Antibody Fv variants against an Enterococcus LysM domain protein

Target, a LysM domain protein from Enterococcus: MAKEKKASSKEENKKELSKTTQKTIHTVSEGETASEIATRYHMSLRKLLDLNELESSNQVTEGIRLLVE

Starting Fv: VH: QVQLQQSGPRLVRPSQTLSLTCAISGDSGKKGLVYWSWIRQSPSRGLEWLGRTSTSRTSSNDYAVSVKSRITVNPDTSRNQFTLQLNSVTPEDTALYYCARFDFQTPADDIWGQGTLVTVSS VL: QSALTQPASVSGSPGQSITISCTGTSSDIGEYDFVSWYQQHPDKAPKVLLYEVSKRASGVSSRFSGSKSGNTASLTISGLQAEDQADYHCSSLDSNLRTVFGGGTKLTVL

The two are predicted to dock like this:
Amino acid sequence: MAKEKKASSKEENKKELSKTTQKTIHTVSEGETASEIATRYHMSLRKLLDLNELESSNQVTEGIRLLVE
Amino acid sequence: QVQLQQSGPRLVRPSQTLSLTCAISGDSGKKGLVYWSWIRQSPSRGLEWLGRTSTSRTSSNDYAVSVKSRITVNPDTSRNQFTLQLNSVTPEDTALYYCARFDFQTPADDIWGQGTLVTVSS
Amino acid sequence: QSALTQPASVSGSPGQSITISCTGTSSDIGEYDFVSWYQQHPDKAPKVLLYEVSKRASGVSSRFSGSKSGNTASLTISGLQAEDQADYHCSSLDSNLRTVFGGGTKLTVL
């Protein structure tokens, strides 16, 4: 992704359609789950895992870097 | 322990396609996202990242803008290798070509092939 | 030209400390902490020394350290030894998550 994670404003949801292909890096925080991360980036859990070549959510542990969209 | 072994021709004529192969051997032990990269080196430009491919079924290629119209990097999982094809070469493509593993967790190119000097000349 | 700027050469005497700079932009070094440093001896492939600005790769001496301030990263080699004579390359990810390299620095140990 060209920039750090984009900050979305509530009024700019329709603009998301013009910017949907950018990727960024998310570093997993202590206690953070794969499902929470997927939800935050508007991805399915399966897509998050597949994008990162992971087989299951339990591989998403603190300090791991994930490619997110 | 992963090792990368390069092969391919050392002389290519202008306008032809440069093709190189990088064979991957050994057990990485690494989990998560890994990219396979091509990087070249010349006295005038130093190290220059050319592009990458992924080892997974969700493969994603990305290329340097300077070569994007001419380059293809392909995985070949059946032979545990990946390739570089650079079309329409000129003498400015003369360089020492490296393949490398990019470990997304570092992130860095942490394992490099031995290098292949490719000369583009009539 | 190189996306990241390094001095062409640096020199030092055995036992001294030297620092190699690597200056980029707010879209690469300034945006991320994904700076790496590579050592390259003549006729050899580069070898990763540091990653994530300051973390040492396995087996790398603690004489090698790294830091970053704004758009400039630094590699410091303390207790300089003859074997440190080599080329040093920095790299970063840019805003499109592509790798960019510095132009390289030739270190001479006198």

Antibody residues are labelled heavy or light, and all others belong to the target; numbering is sequential along each chain. All structures and binding outcomes were predicted in silico, and none was measured.

The starting site lay across target strands and a neighboring loop. On the strands, heavy Phe104 rested against Ile25, Arg65, Leu66 and Leu67, light Phe34 met Ile25 and Arg65, and light Leu97 covered Lys23, Thr24 and Ile25. Arg65 also formed hydrogen bonds with heavy Gln105 and a salt bridge with light Glu52. In the loop, Glu53 was hydrogen-bonded to heavy Ser54, Thr55 and Ser56, while heavy Leu33 shared a backbone hydrogen bond with the adjacent Asn52.

The first mutant, light Y32A with light E52K, ranked lower than the start, which remained the current lead. Light Tyr32 had only grazed Thr24, whereas light Glu52 had paired with Arg65. A lysine there would probably repel the arginine, although the mutant gave no reliable pose to confirm this.

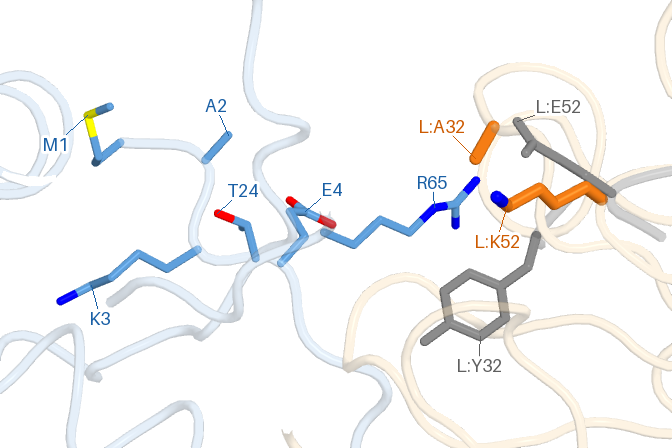
Light E52K and Y32A near target Arg65 and Thr24, with old side chains in gray, new ones in orange and target residues in blue. Throughout, dashed lines are the polar contacts of just the one model drawn; the text goes by what most predictions agree on, which may be fewer bonds.

Heavy T55Y, heavy F104G and light S95E produced a large predicted loss. The complex could not be modelled with confidence. Glycine removed the ring that had lain against Ile25, Arg65, Leu66 and Leu67, plausibly leaving a gap. Heavy Thr55's hydrogen bond to Glu53 was also at risk, while light Ser95 had made no lasting contact.

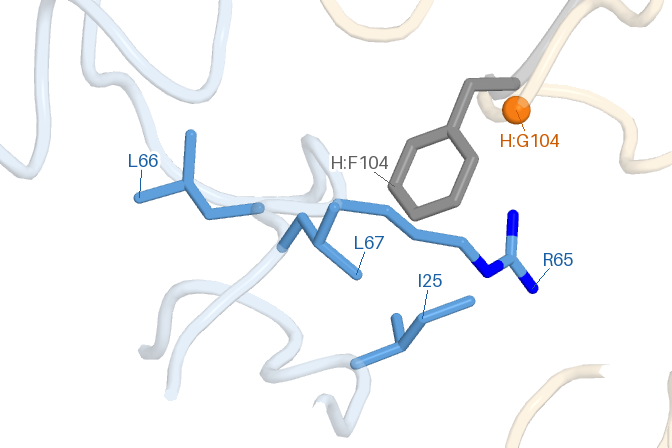
Heavy F104G beside target Ile25, Arg65, Leu66 and Leu67.

A mutant carrying heavy F104Y, heavy T106A and light E52R underperformed in silico, and its placement was uncertain. Heavy Thr106 had merely brushed Arg65. The likelier costs were a hydroxyl added at a mostly hydrophobic patch and a positive charge in place of Arg65's acidic partner.

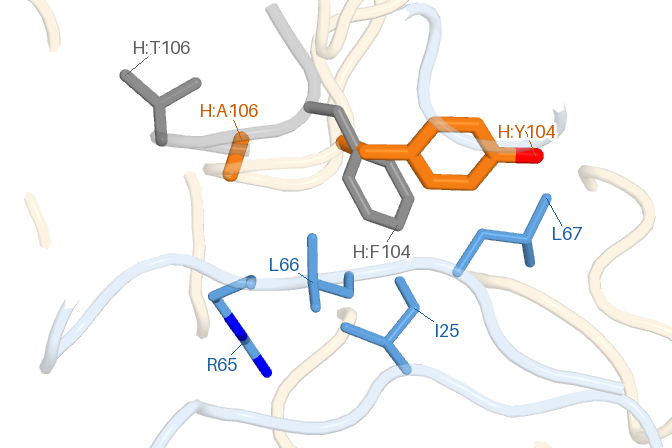
Heavy F104Y and T106A with target Ile25, Arg65, Leu66 and Leu67.

With heavy F104A, light F34V and light L97K, the Fv was far less likely to bind, by the model. No dependable pose emerged. All three original side chains had touched Ile25, so shrinking two and charging the third presumably stripped away much of its nonpolar cover.

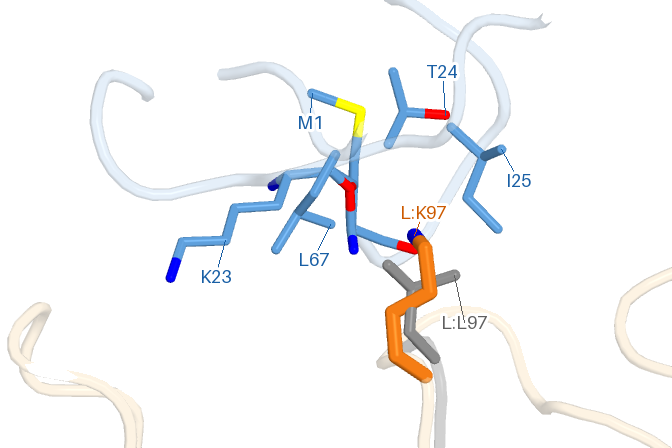
Light L97K, laid onto the earlier design's pose, near target Lys23, Thr24 and Ile25.

Heavy F104Y paired with light F34V was computed to be unfavorable. Both phenylalanines had contacted Ile25 and Arg65, and the new contacts could not be assigned. Valine may have been too short, or the tyrosine hydroxyl hard to bury; the pair did not separate these possibilities.

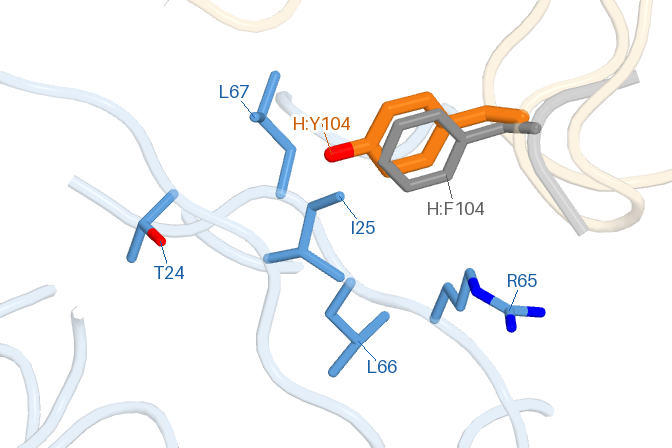
Heavy F104Y among target Thr24, Ile25, Arg65, Leu66 and Leu67.

Light S95L and N96R left the ranking essentially unchanged and were not kept. Neither CDR-L3 position engaged the target steadily before or after, which probably explains the tolerance. Elsewhere, heavy Arg57 gained a salt bridge to Asp50, and light Leu97 lost its packing against Thr24.

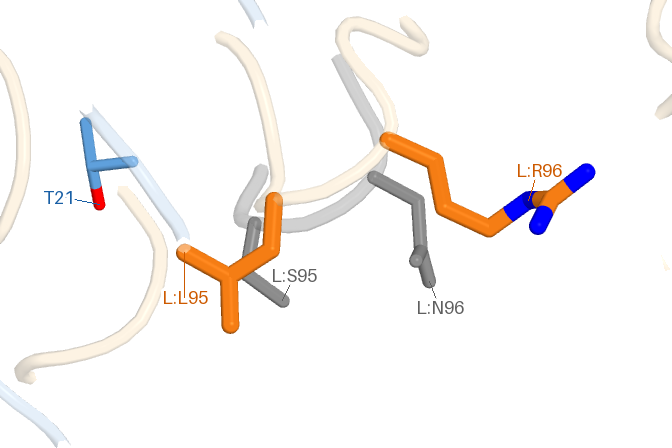
Light S95L and N96R near target Thr21, with the old binder laid onto the new pose.

Combining heavy Q105W with light E31Y and E52Q gave a predicted loss, with no trustworthy pose. Tryptophan probably could not reproduce the glutamine side chain's hydrogen bond to the Arg65 backbone, and light Gln52 lacked the charge for a salt bridge. Light Glu31 had not been in sustained contact.

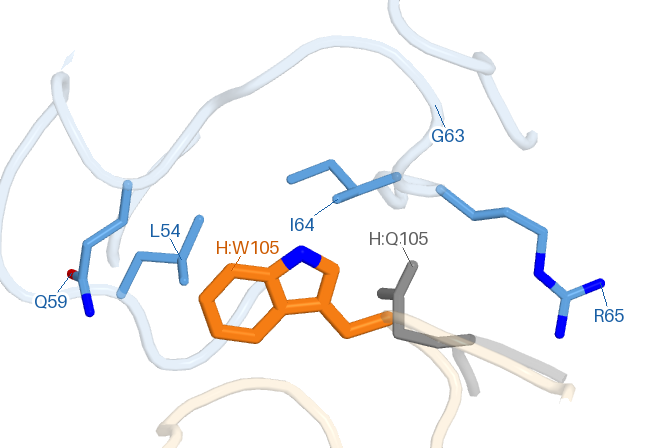
Heavy Q105W near target Gln59, Gly63, Ile64 and Arg65.

Heavy V34N and S54N ranked about level with the current lead, which was retained. Heavy position 34 skimmed Glu53 with either side chain. Heavy Asn54 gave up the serine's hydrogen bond to Glu53, suggesting that this bond contributed little.

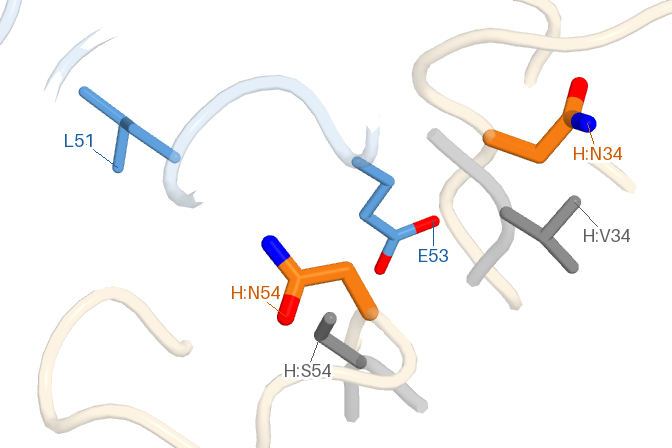
Heavy S54N and V34N beside target Leu51 and Glu53.

Heavy S54E, heavy S56R and light L93I were computed to be roughly neutral and were set aside. Both serine side-chain bonds to Glu53 disappeared, though heavy Arg56 kept a backbone bond. The heavy Leu33 bond to Asn52 and light Leu93's faint contact with Ile25 also went. Polar bonds around this loop may have offered little advantage over bonds to water.

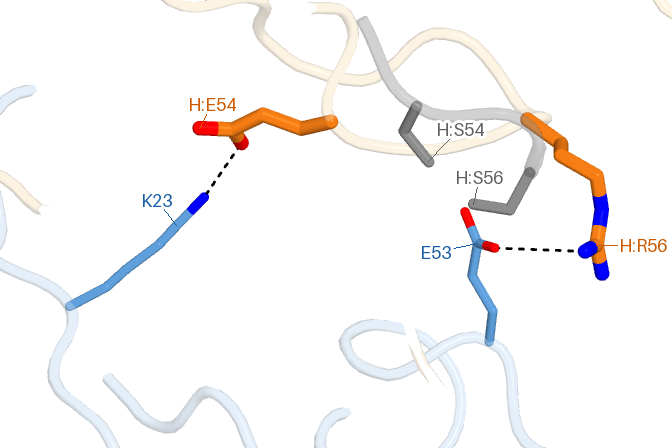
Heavy S56R and S54E with target Lys23 and Glu53.

Heavy S56F with light E31G and Y32F brought no appreciable predicted change, so the start still led. Heavy Phe56 only grazed Glu53, without the serine's hydrogen bonds, and neither new light residue held a contact. Heavy Thr106 gained a backbone bond to Arg65 as heavy Leu33 lost its bond to Asn52. Again, the CDR-H2 bonds appeared dispensable.

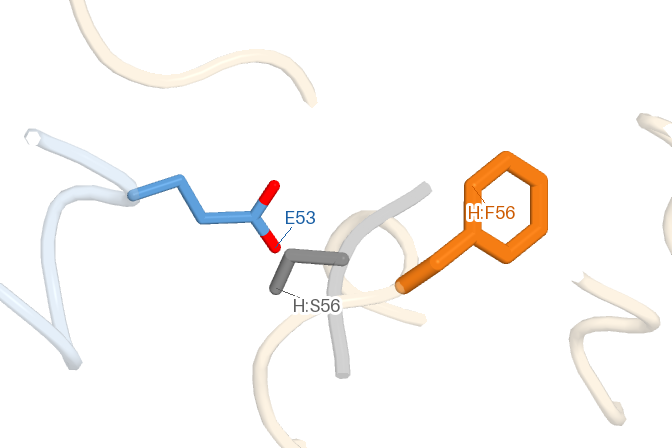
Heavy S56F next to target Glu53.

Light F34W and L97V performed much like the current lead in silico and were not carried forward. Light Trp34 still met Ile25 and Arg65, and light Val97 still covered Lys23, Thr24 and Ile25, so these nonpolar replacements apparently served the same purpose. Heavy Arg52 also came close to the similarly charged Lys23.

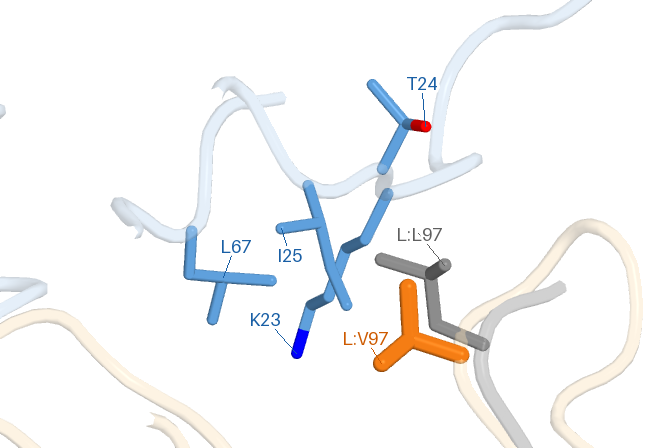
Light L97V beside target Lys23, Thr24 and Ile25, with the old binder laid onto the new pose.

The mutant with heavy P107M and light Y32W outperformed the start in silico and became the current lead. Heavy Pro107 had made no stable contact, but the longer, flexible methionine reached Ile25 and Arg65. Light Trp32 lay against Ile25, where tyrosine had only brushed Thr24. Fuller burial of this patch probably helped, though neither edit was tested alone. Heavy Arg57 also bridged to Asp50, and light Glu52 added packing against Arg65.

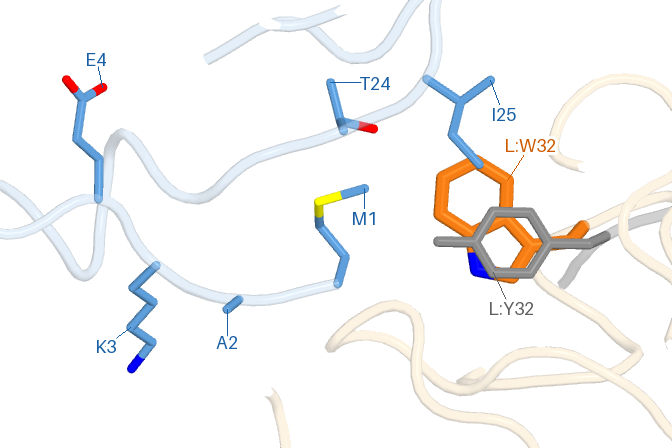
Light Y32W near target Thr24 and Ile25.

Heavy K31S, Y35M and Q105E ranked lower than the current lead and were dropped. In a shifted pose, heavy Glu105 kept its backbone bond to Arg65 but lost the side-chain bond and packing, plausibly because glutamate lacks glutamine's amide donor. Heavy position 31 traded a glancing contact with Gln59 for one with Leu54, and heavy position 35 no longer brushed Leu67. Heavy Phe104 also lost its packing against Leu66, light Trp32 its packing against Ile25, and heavy Leu33 its bond to Asn52.

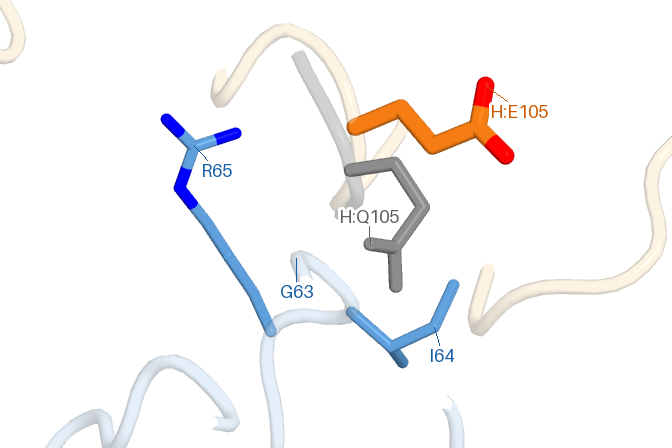
Heavy Q105E with target Gly63, Ile64 and Arg65.

Heavy F104W with light W32M was computed to be strongly unfavorable and could not be placed reliably. The larger indole may not have fitted where phenylalanine had sat among Ile25, Arg65, Leu66 and Leu67. The light edit also removed a ring that had covered Ile25.

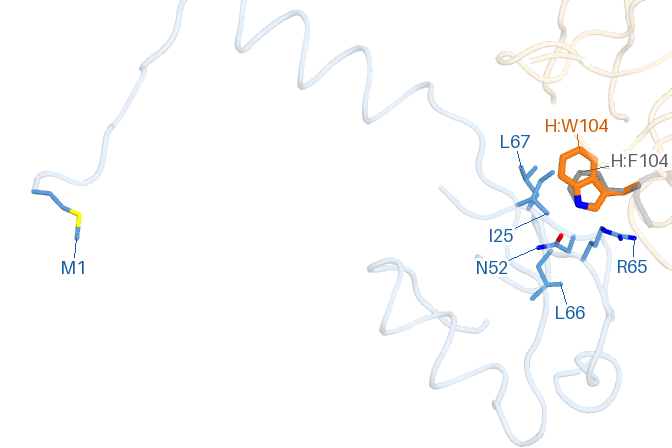
Heavy F104W among target Ile25, Arg65, Leu66 and Leu67.

Heavy Y35F and light E31Y yielded a predicted gain, and both entered the current lead. Heavy position 35 grazed Leu67 with either ring, and light position 31 made no lasting contact before or after. The heavy Leu33 bond to Asn52 and light Glu52's packing against Arg65 were lost. The contacts did not explain the gain.

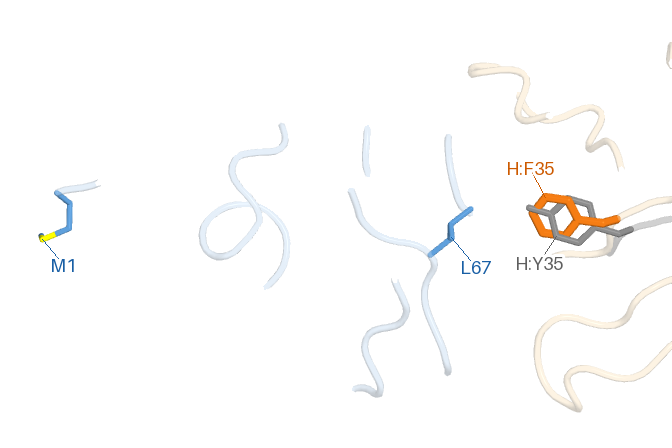
Heavy Y35F near target Leu67.

Adding heavy T55I, T58Y and D109F made the Fv more likely to bind, by the model, and this mutant became the current lead. Heavy Thr58 had only skimmed Asp50 and Leu51, whereas tyrosine lay against Lys47 and Asp50 on a target helix. Heavy position 55 still just brushed Glu53, and heavy position 109 remained without a stable contact. The broader footprint may have helped, but the edits were not separated. Heavy Gly32 and Leu33 gained backbone bonds to Glu53 and Asn52, respectively, and heavy Gln105 reached Ile64. At Glu53, heavy Ser54 lost its hydrogen bond and heavy Ser56 its packing.

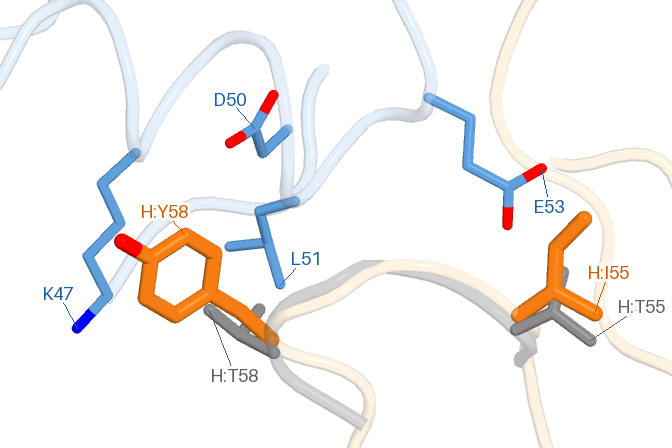
Heavy T58Y and T55I near target Lys47, Asp50, Leu51 and Glu53, with the old binder laid onto the new pose.

Heavy K31Y, S60W and Q105V ranked far lower. Heavy Tyr31 gave up the lysine's salt bridge to Glu55. Heavy Val105 retained only the backbone bond to Arg65, losing the glutamine's side-chain bond and its packing against Ile64 and Arg65. These losses apparently outweighed heavy Trp60's new packing against Lys23 and Leu67, where serine had just grazed Lys23. Packing against Glu53 passed from heavy Leu33 to heavy Ser56.

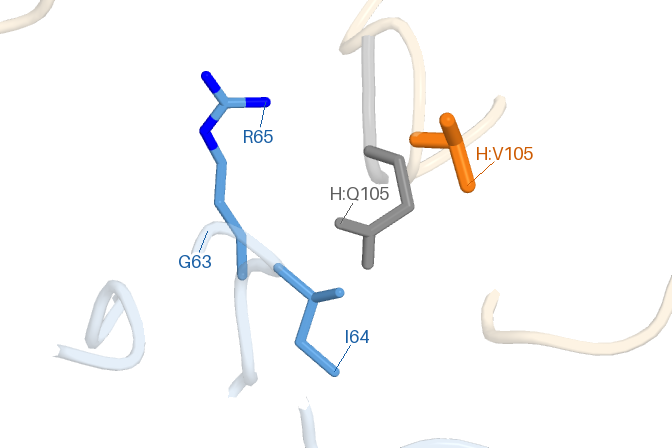
Heavy Q105V beside target Gly63, Ile64 and Arg65.

Heavy K31Y, heavy F104H and light W32T underperformed by a wide margin in silico, and no credible pose was found. Smaller, more polar side chains replaced two rings that had covered Ile25, and probably suited that hydrophobic surface poorly. Heavy position 31 again lacked the charge to pair with Glu55.

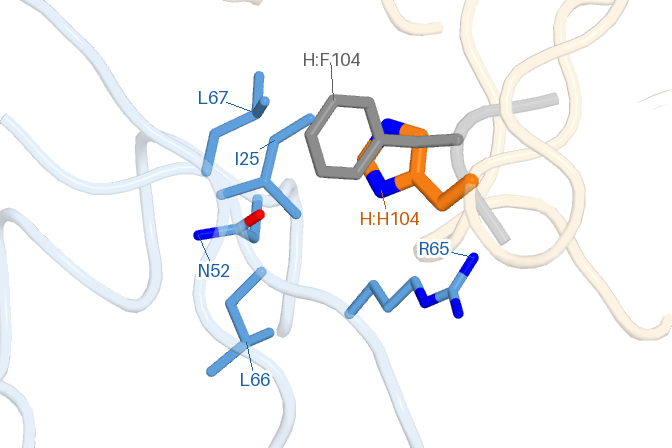
Heavy F104H with target Ile25, Arg65, Leu66 and Leu67.

The best design overall carried heavy Y35F, T55I, T58Y, P107M and D109F with light E31Y and Y32W. It ranked far higher than the start, and its interface was predicted with confidence.

Final Fv: VH: QVQLQQSGPRLVRPSQTLSLTCAISGDSGKKGLVFWSWIRQSPSRGLEWLGRTSISRYSSNDYAVSVKSRITVNPDTSRNQFTLQLNSVTPEDTALYYCARFDFQTMAFDIWGQGTLVTVSS VL: QSALTQPASVSGSPGQSITISCTGTSSDIGYWDFVSWYQQHPDKAPKVLLYEVSKRASGVSSRFSGSKSGNTASLTISGLQAEDQADYHCSSLDSNLRTVFGGGTKLTVL

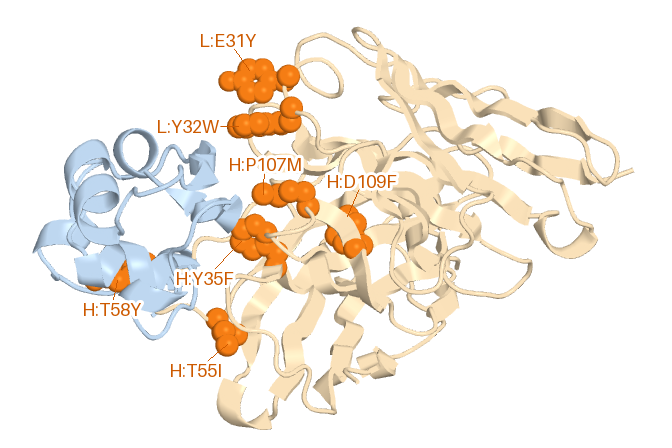
The final complex, with the target in pale blue, the Fv in pale orange and side chains that differ from the start as orange spheres.

The predictions favored a binder that covered the strand patch of Ile25, Arg65, Leu66 and Leu67 with nonpolar side chains. Phenylalanine at heavy 104 appeared central: every mutant replacing it, whether with a smaller, larger or more polar residue, ranked lower, although each carried other edits. Around it, the model preferred heavy Met107 together with light Trp32, an aromatic ring at light 34, and leucine or valine at light 97. Arg65 was best served by a glutamine amide at heavy 105 and an acid at light 52.

At the edges, the favored design set a tyrosine at heavy 58 against the helix, with positive charges at heavy 31 and 57 facing Glu55 and Asp50. Side-chain hydrogen bonds from CDR-H2 to Glu53 seemed optional. The predictions argued against removing rings from the Ile25 patch or adding polarity to it, replacing heavy Gln105, and neutralizing or reversing the charge of light Glu52.